The starting design is an antibody Fv set against a largely helical surface of an ECF-type sigma factor from Sphingomonadaceae. Every structure here is predicted, and every binding outcome is computed from those structures rather than measured.

Target sequence: MNDSHDPALLERLEDALLRLPRIQRDIFLAVRLDALSYGEIAERTGLTKRQVERLFAKALGNFSRNLRDPLRQRWRRWLR

Starting design: VH: QVQLVQSGAEVKKPGASVKVSCKASGYPFINYYMHWVRQAPGQGLEWMGRIDPEDGETKYAPRLQDRVTMTRDTSTSTVYMELSSLRSEDTAVYYCARSLEYIFDLYWGQGTTVTVSS VL: DVVMTQSPLSLPVTLGQPASISCKSSQSLLRSNGNTDLHWFQQRPGQSPRRLIYKVSNRAKGVPDRFSGSGSGTDFTLKISRVEAEDVGVYYCMQDFQLLFTFGQGTRLEIK

Folding the sequences together gives this model.
């Protein structure tokens, strides 16, 4: 049985996404979940493809950090 | 395998209220906006409003602002739309649809028929 | 306050022939950053609407290349180069302003 469907894990993933800046979160979700290409995202956002790639890389790094430290970023969400 | 599954058809009398549910699965629920759009028989689509499931903040179409309430339950990944003081012209199919903020990509539920008749 | 007006409202077409649907807005949809948030949806009989075209001309995944969108400012067009039986349904343009949506009235495409 695959333990990746654990409700506690899903909550941690959702929280890690919430702690991303909104544009980074949207790009992350568009790439990883909705399977949009960088070009498709660029066309829909008005950003260049290079800007989208950079924002995705930032999103990936920030998401990984948020997963490793679930408490570090909770107060930053309140400051947005 | 994104799914938006809406509650079943409703028949109501004028003056009553209806509450339609939309259960989301296959994606991180609180990270996407949810919209409600309705379609009267033989008519076009009418946007009713949207909710941010993270904090419950809403924005409603001005024509409906006094009668519509949208809520969510994060524990069940469900949004609700309640329309009060029903009239016959509220007879419609009601759709939920999810979106991101900066990247337009609207995904629709199956629709819920609400019939208001005397 | 933006009004979206489609024409024609009813469009009977012979199989294999082209179809063209107009959408006009009461205000320019061109944003200061160069974006135009004009989208097209297809609603087949008995189904919920589905994504067709984003930002004037970009086809959604799974949409055949016989569908195309064009236009700028206030005037937009959806074209189907050769109509097939599965294309029957209602087509909507929609503009998106900060997650506030405005739909056109819809154009009903039928095979005659």
């Amino acid at each position: 049985m695959n333990d990746s469907h654990d409700p506690a894990l899903l909550e941690r993933l959702e929280d890690a996404l919430l702690r991303l800046p909104r544009i980074q979160r949207d790009i992350f979700l568009a790439v990883r979940l909705d399977a949009l290409s960088y070009g498709e995202i660029a066309e829909r956002t008005g950003l260049t493809k290079r800007q989208v790639e950079r924002l995705f890389a930032k999103a990936l790094g920030n998401f990984s950090r948020n997963l490793r430290d679930p408490l570090r970023q909770r107060w930053r969400r309140w400051l947005r | 395998q994104v799914q938006l599954v809406q509650s079943g058809a409703e028949v109501k009398k004028p003056g009553a209220s209806v509450k339609v549910s939309c259960k989301a699965s296959g994606y991180p629920f609180i990270n996407y906006y949810m919209h409600w759009v309705r379609q009267a028989p033989g008519q076009g689509l009418e946007w009713m409003g949207r909710i941010d499931p993270e904090d419950g903040e809403t924005k409603y179409a001005p024509r409906l602002q006094d009668r519509v309430t949208m809520t969510r339950d994060t524990s069940t990944s469900t949004v609700y739309m309640e329309l009060s003081s029903l009239r016959s012209e509220d007879t419609a199919v009601y759709y939920c649809a999810r979106s991101l903020e900066y990247i337009f990509d609207l995904y629709w539920g199956q629709g819920t028929t609400v019939t208001v008749s005397s | 306050d933006v009004v979206m007006t489609q024409s024609p409202l009813s469009l009977p077409v012979t199989l294999g022939q082209p179809a063209s649907i107009s959408c006009k807005s009461s205000q320019s949809l061109l944003r200061s950053n160069g974006n135009t948030d004009l989208h097209w949806f297809q609603q087949r009989p008995g189904q919920s609407p589905r994504r067709l075209i984003y930002k004037v001309s970009n086809r959604a995944k799974g949409v055949p290349d016989r569908f195309s969108g064009s236009g700028s400012g206030t005037d937009f067009t959806l074209k189907i180069s050769r109509v097939e039986a599965e294309d029957v349904g209602v087509y909507y343009c929609m503009q998106d302003f900060q997650l506030l949506f405005t739909f056109g009235q819809g154009t009903r495409l039928e095979i005659k």

Numbering is sequential along each chain. Antibody residues are marked VH or VL, and all others belong to the target.

CDR-H1 lies over a hydrophobic patch formed by the target's Leu17, Leu18, Leu29 and Leu33. CDR-H3 runs past Arg22, hydrogen-bonds to Asp26 through its backbone and reaches Ile41 and Arg44. VH Tyr32 and VH Arg98 both engage Asp34, while the light chain mainly meets the stretch from Glu43 to Thr45.

## Design 1: VH N31L

VH Asn31 touches the target's Leu17 and hydrogen-bonds to Arg25. Replacing it with leucine gives a large predicted gain over the start, making this the best design so far.

The leucine contacts Leu17, Leu18 and Leu29. The bond to Arg25 disappears, as does a backbone bond from VH Phe29 to Glu14, and VH Pro28 loses touch with Leu17 and Leu29. Burying a nonpolar side chain among the target's leucines probably outweighs these costs.

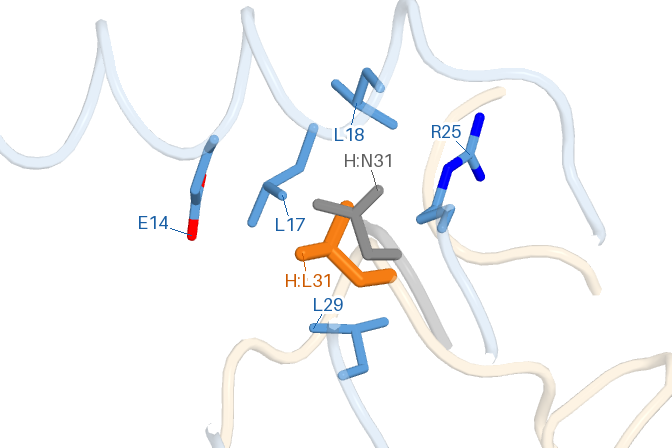
VH N31L beside Glu14, Leu17, Leu18, Arg25 and Leu29, with the old side chain gray, the new one orange and target residues blue. Dashes in these pictures mark polar contacts in a single prediction; a bond that most other predictions lack is treated as absent in the text.

## Design 2: VH Y102F + VL K55L

VH Tyr102, which rests against the target's Arg22 and Ile23, loses its hydroxyl. VL Lys55, next to Arg44 and Thr45, becomes leucine. The result is expected to be a weaker binder than Design 1, so neither substitution is kept.

Both new residues keep the same partners, and the contacts do not explain the loss. Either substitution could be responsible.

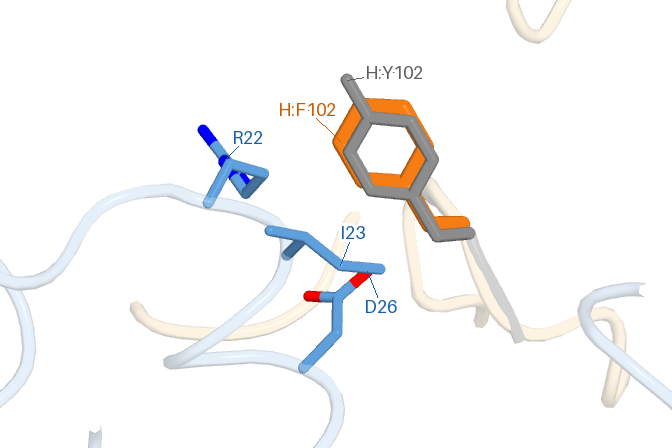
VH Y102F with target Arg22, Ile23 and Asp26.

## Design 3: VH P28I + Y32N

Isoleucine replaces VH Pro28, which touches the target's Leu33. Asparagine replaces VH Tyr32, which lies against Leu29 and hydrogen-bonds to Asp34. The predicted loss against Design 1 is large.

This variant cannot be placed reliably on the target, so its contacts are unknown. Asparagine may be too short to do both of the tyrosine's jobs, though removing the proline could also matter.

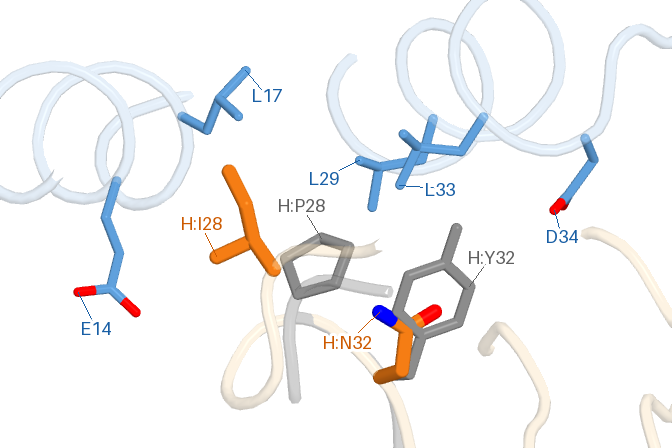
VH P28I + Y32N with target Glu14, Leu17, Leu29, Leu33 and Asp34.

## Design 4: VL N35K + Y54R

Two neutral residues become positive. VL Asn35 hydrogen-bonds to the backbone of the target's Thr45, and the framework residue VL Tyr54 bonds to Glu43 while leaning on Arg44. The pair brings a predicted loss, and Design 1 stays ahead.

The lysine touches Gly46 instead of bonding to Thr45. The arginine gives up Glu43 and sits close to Arg44. Charge repulsion is a plausible cause, but it cannot be separated from the missing hydrogen bonds.

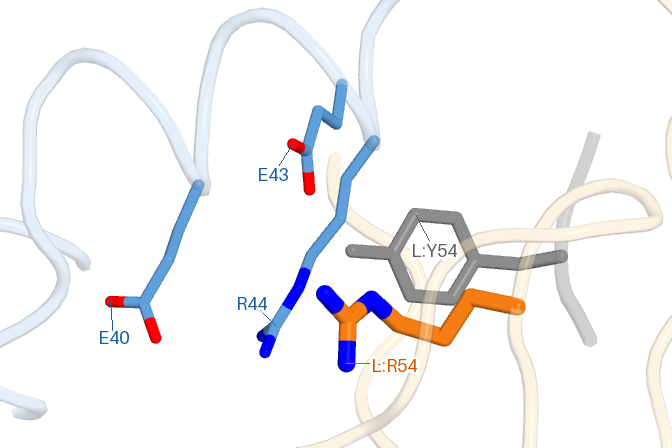
VL Y54R with target Glu40, Glu43 and Arg44.

## Design 5: VH Y102L + VL K61S

Leucine takes the place of VH Tyr102 against the target's Arg22 and Ile23. Serine replaces VL Lys61, which only grazes Glu40. This design is expected to be a much weaker binder than Design 1.

Both positions keep their partners, including the backbone bond from VH 102 to Asp26, and VH Leu100 gains contact with Leu29. Nothing in those contacts accounts for the drop.

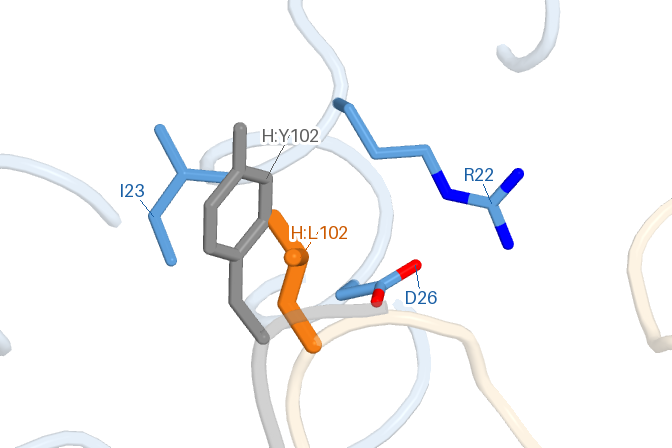
VH Y102L with target Arg22, Ile23 and Asp26.

## Design 6: VH Y102L

Here VH Tyr102, beside the target's Arg22 and Ile23, becomes leucine with no other change. A large predicted loss against Design 1 follows again, so this substitution is enough to do the damage.

The leucine retains the tyrosine's partners, but other contacts shift: VH Tyr33 loses Arg22, for example, while VH Leu100 gains Leu29 and Ala30. A flat ring may cover the arginine better than a branched side chain does. That would fit the milder loss in Design 2, where phenylalanine preserves the ring.

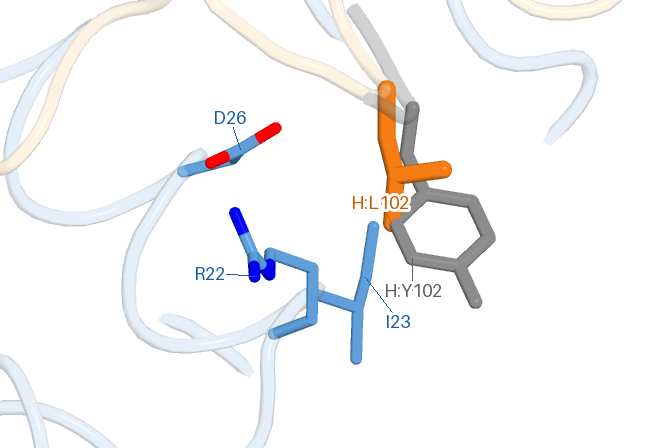
VH Y102L beside the target's Arg22, Ile23 and Asp26.

## Design 7: VH I30V + VL Y54F

VH Ile30, in contact with the target's Glu14 and Leu18, shrinks to valine. VL Tyr54 loses the hydroxyl available for its bond to Glu43. Predicted binding is about unchanged, and Design 1 remains the best design so far.

The valine reaches only Glu14. The phenylalanine stays against Glu43 and Arg44 without the hydrogen bond, and VH Asp105 loses its salt bridge to Arg44. These lost interactions appear to contribute little here.

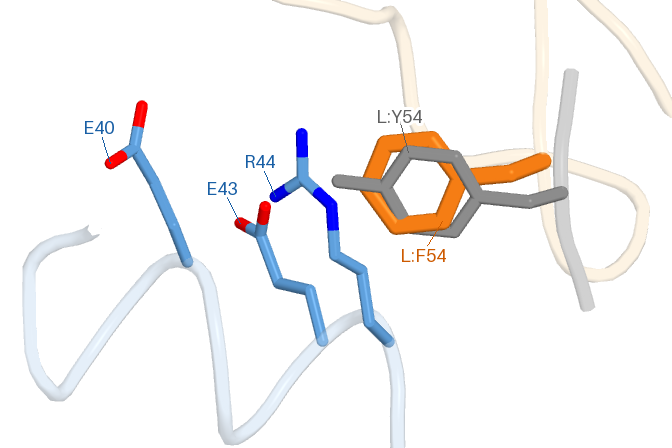
VL Y54F with target Glu40, Glu43 and Arg44.

## Design 8: VL Y54F

Now only VL Tyr54, the neighbor of the target's Glu43 and Arg44, changes to phenylalanine. The prediction is again level with Design 1, and the tyrosine stays.

The ring holds its place, while the Glu43 hydrogen bond and the VH Asp105 salt bridge both vanish. This suggests that the position has little need of its hydroxyl.

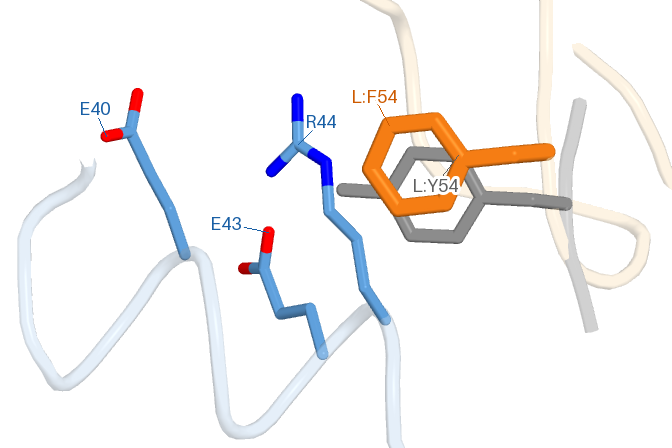
VL Y54F beside the target's Glu40, Glu43 and Arg44.

## Design 9: VH D52I + I103L + VL K61S

Isoleucine replaces VH Asp52, which forms a salt bridge with the target's Arg22. Leucine replaces VH Ile103, nestled among Asp26, Ile27, Ile41, Arg44 and Thr45. Serine replaces VL Lys61, at the edge of Glu40. There is no clear predicted gain or loss against Design 1, and none is carried forward.

VH Ile52 and VL Ser61 make no consistent target contact, and VH Glu101 also loses its bridge to Arg22. VH Leu103 trades Ile27 and Arg44 for Ala30. Unless opposing effects cancel, salt bridges to Arg22 seem dispensable.

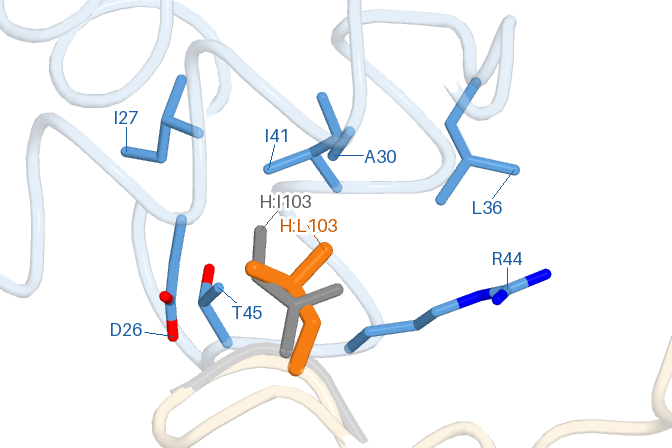
VH I103L with target Asp26, Ile27, Ala30, Leu36, Ile41, Arg44 and Thr45.

## Design 10: VH E54D + E101R

VH Glu54, touching the target's Leu18, shortens to aspartate. VH Glu101, which forms a salt bridge with Arg22 and a backbone bond with Asp26, becomes arginine. Together they yield a predicted gain over Design 1, and both join the best design so far.

VH Asp54 keeps Leu18 and adds a salt bridge to Arg80. VH Arg101 still lies along Arg22 despite their like charges, and its backbone bond survives. The new bridge may help, but the pair does not show which substitution deserves the credit.

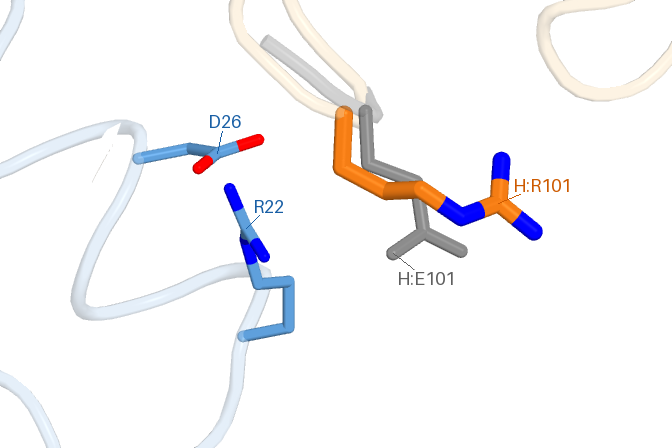
VH E101R with target Arg22 and Asp26.

## Design 11: VH L31Y + R98S + R101K

Tyrosine replaces VH Leu31 in the target's leucine patch, serine replaces VH Arg98 opposite Asp34, and lysine replaces VH Arg101 beside Arg22. Compared with Design 10, this is expected to be a far weaker binder.

No dependable binding arrangement emerges. Serine cannot form the salt bridge to Asp34, and tyrosine may crowd the patch, but both explanations are tentative.

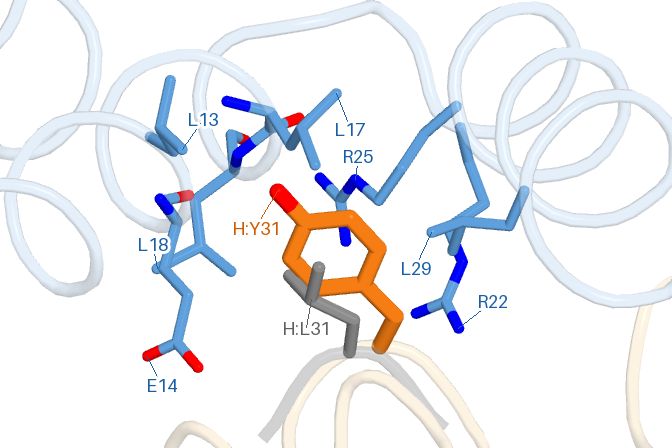
VH L31Y, laid onto the earlier design's pose, with target Leu13, Glu14, Leu17, Leu18, Arg22, Arg25 and Leu29.

## Design 12: VH R101E + VL N35Q

VH Arg101, alongside the target's Arg22, returns to glutamate. VL Asn35, bonded to the Thr45 backbone, lengthens to glutamine. The outcome is a predicted loss, leaving Design 10 in place.

The glutamate restores its salt bridge, and VH Tyr33 gains a hydrogen bond to Arg22. The glutamine gives up the Thr45 bond and touches Gly46. Arginine may suit VH 101 better than simple charge pairing implies, although the glutamine could also contribute to the loss.

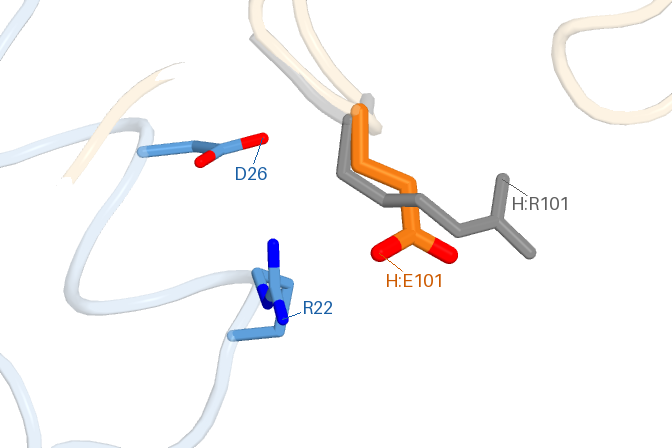
VH R101E with target Arg22 and Asp26.

## Design 13: VH P28F + F104P + VL N35Q

VH Pro28, touching the target's Glu14 and Leu33, becomes phenylalanine. VH Phe104, whose backbone bonds to Arg44, becomes proline. VL Asn35, bonded to Thr45, becomes glutamine. The combination is expected to be a stronger binder than Design 10, and all three substitutions are kept.

VH Phe28 adds Leu13 and Leu17 to the old contacts. VH Pro104 rests against Arg44 without the hydrogen bond, VL Gln35 touches Gly46, and VH Ile103 loses Ile27. Wider coverage of the leucine patch is a likely reason for the gain, though no variant isolates it.

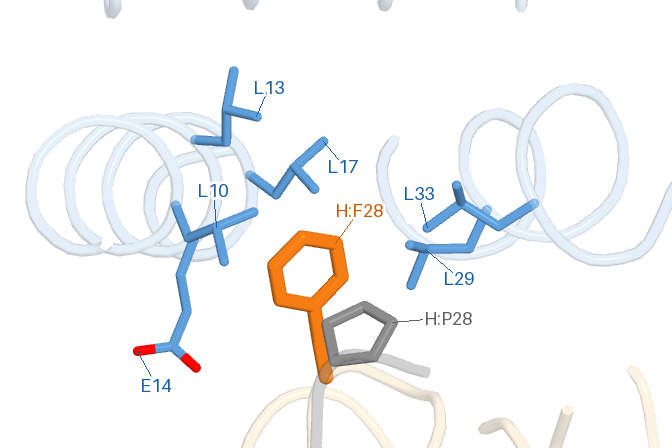
VH P28F with target Leu10, Leu13, Glu14, Leu17, Leu29 and Leu33.

## Design 14: VH L31N

VH Leu31 sits among the target's Leu17, Leu18 and Leu29, with a backbone bond to Arg22. Returning it to asparagine causes a predicted loss against Design 13.

The asparagine touches the same leucines plus Arg25, and bonds to the Glu14 backbone instead of Arg22. VH Pro104 also loses Arg44. As in Design 1, the patch seems to prefer a nonpolar partner, probably because burying an amide means stripping away its water.

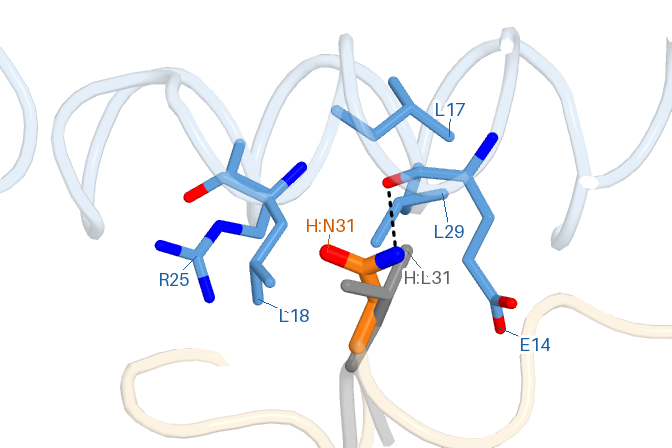
VH L31N with target Glu14, Leu17, Leu18, Arg25 and Leu29.

## Design 15: VH L31Y + Y32W + D105E

Three side chains grow: VH Leu31 in the target's leucine patch, VH Tyr32 against Leu29 and Asp34, and VH Asp105 in its salt bridge with Arg44. The result is a large predicted loss relative to Design 13.

VH Tyr31 still touches the leucines and also reaches Glu14 and Arg25. VH Trp32 meets Leu29 and Leu33 but drops the Asp34 bond, while VH Glu105 keeps its bridge. Crowding in CDR-H1 or the looser hold on Asp34 may be to blame.

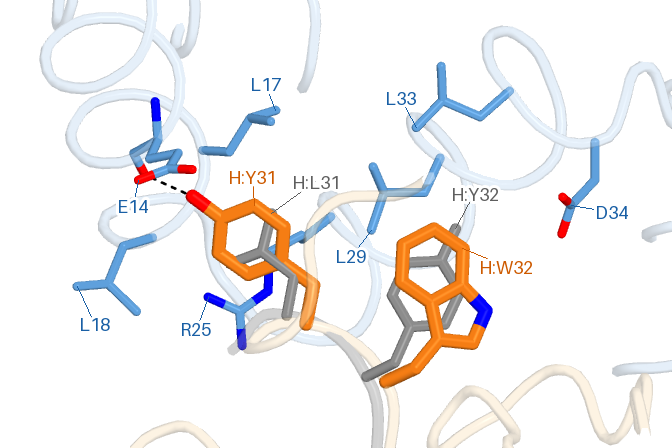
VH L31Y + Y32W with target Glu14, Leu17, Leu18, Arg25, Leu29, Leu33 and Asp34.

## What this target wants

Design 13 is the best overall and is expected to be a much stronger binder than the start. It carries VH P28F + N31L + E54D + E101R + F104P and VL N35Q.

Final design: VH: QVQLVQSGAEVKKPGASVKVSCKASGYFFILYYMHWVRQAPGQGLEWMGRIDPDDGETKYAPRLQDRVTMTRDTSTSTVYMELSSLRSEDTAVYYCARSLRYIPDLYWGQGTTVTVSS VL: DVVMTQSPLSLPVTLGQPASISCKSSQSLLRSNGQTDLHWFQQRPGQSPRRLIYKVSNRAKGVPDRFSGSGSGTDFTLKISRVEAEDVGVYYCMQDFQLLFTFGQGTRLEIK

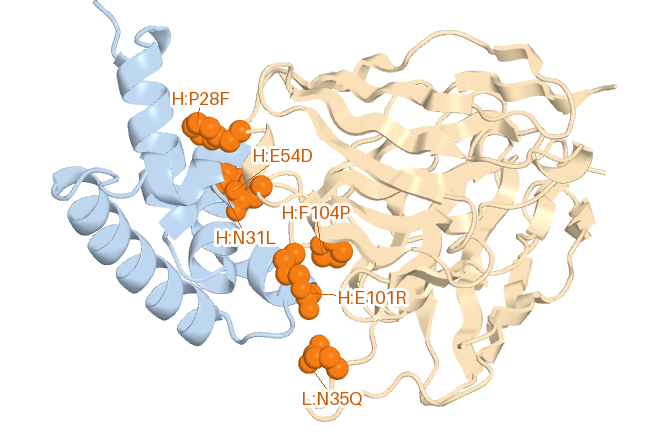
The final complex, with the target pale blue, the binder pale orange and side chains that differ from the start as orange spheres.

The predictions favor nonpolar coverage of the target's leucine patch and an aromatic ring against Arg22 and Ile23. Single substitutions support leucine at VH 31 and tyrosine at VH 102. VH Phe28, VH Arg101 and VH Asp54, which pairs with Arg77 in the final model, are favored only as parts of combinations.

The best model also holds Asp34 with VH Tyr32 and VH Arg98, and Asp26 with the CDR-H3 backbone. There appears to be room for isoleucine or leucine at VH 103, and for tyrosine or phenylalanine at VL 54.

The predictions argue most directly against asparagine at VH 31 and leucine at VH 102. Less certainly, since these changes come with others, they disfavor tyrosine at VH 31, replacing either partner of Asp34, and an arginine at VL 54 beside the target's Arg44.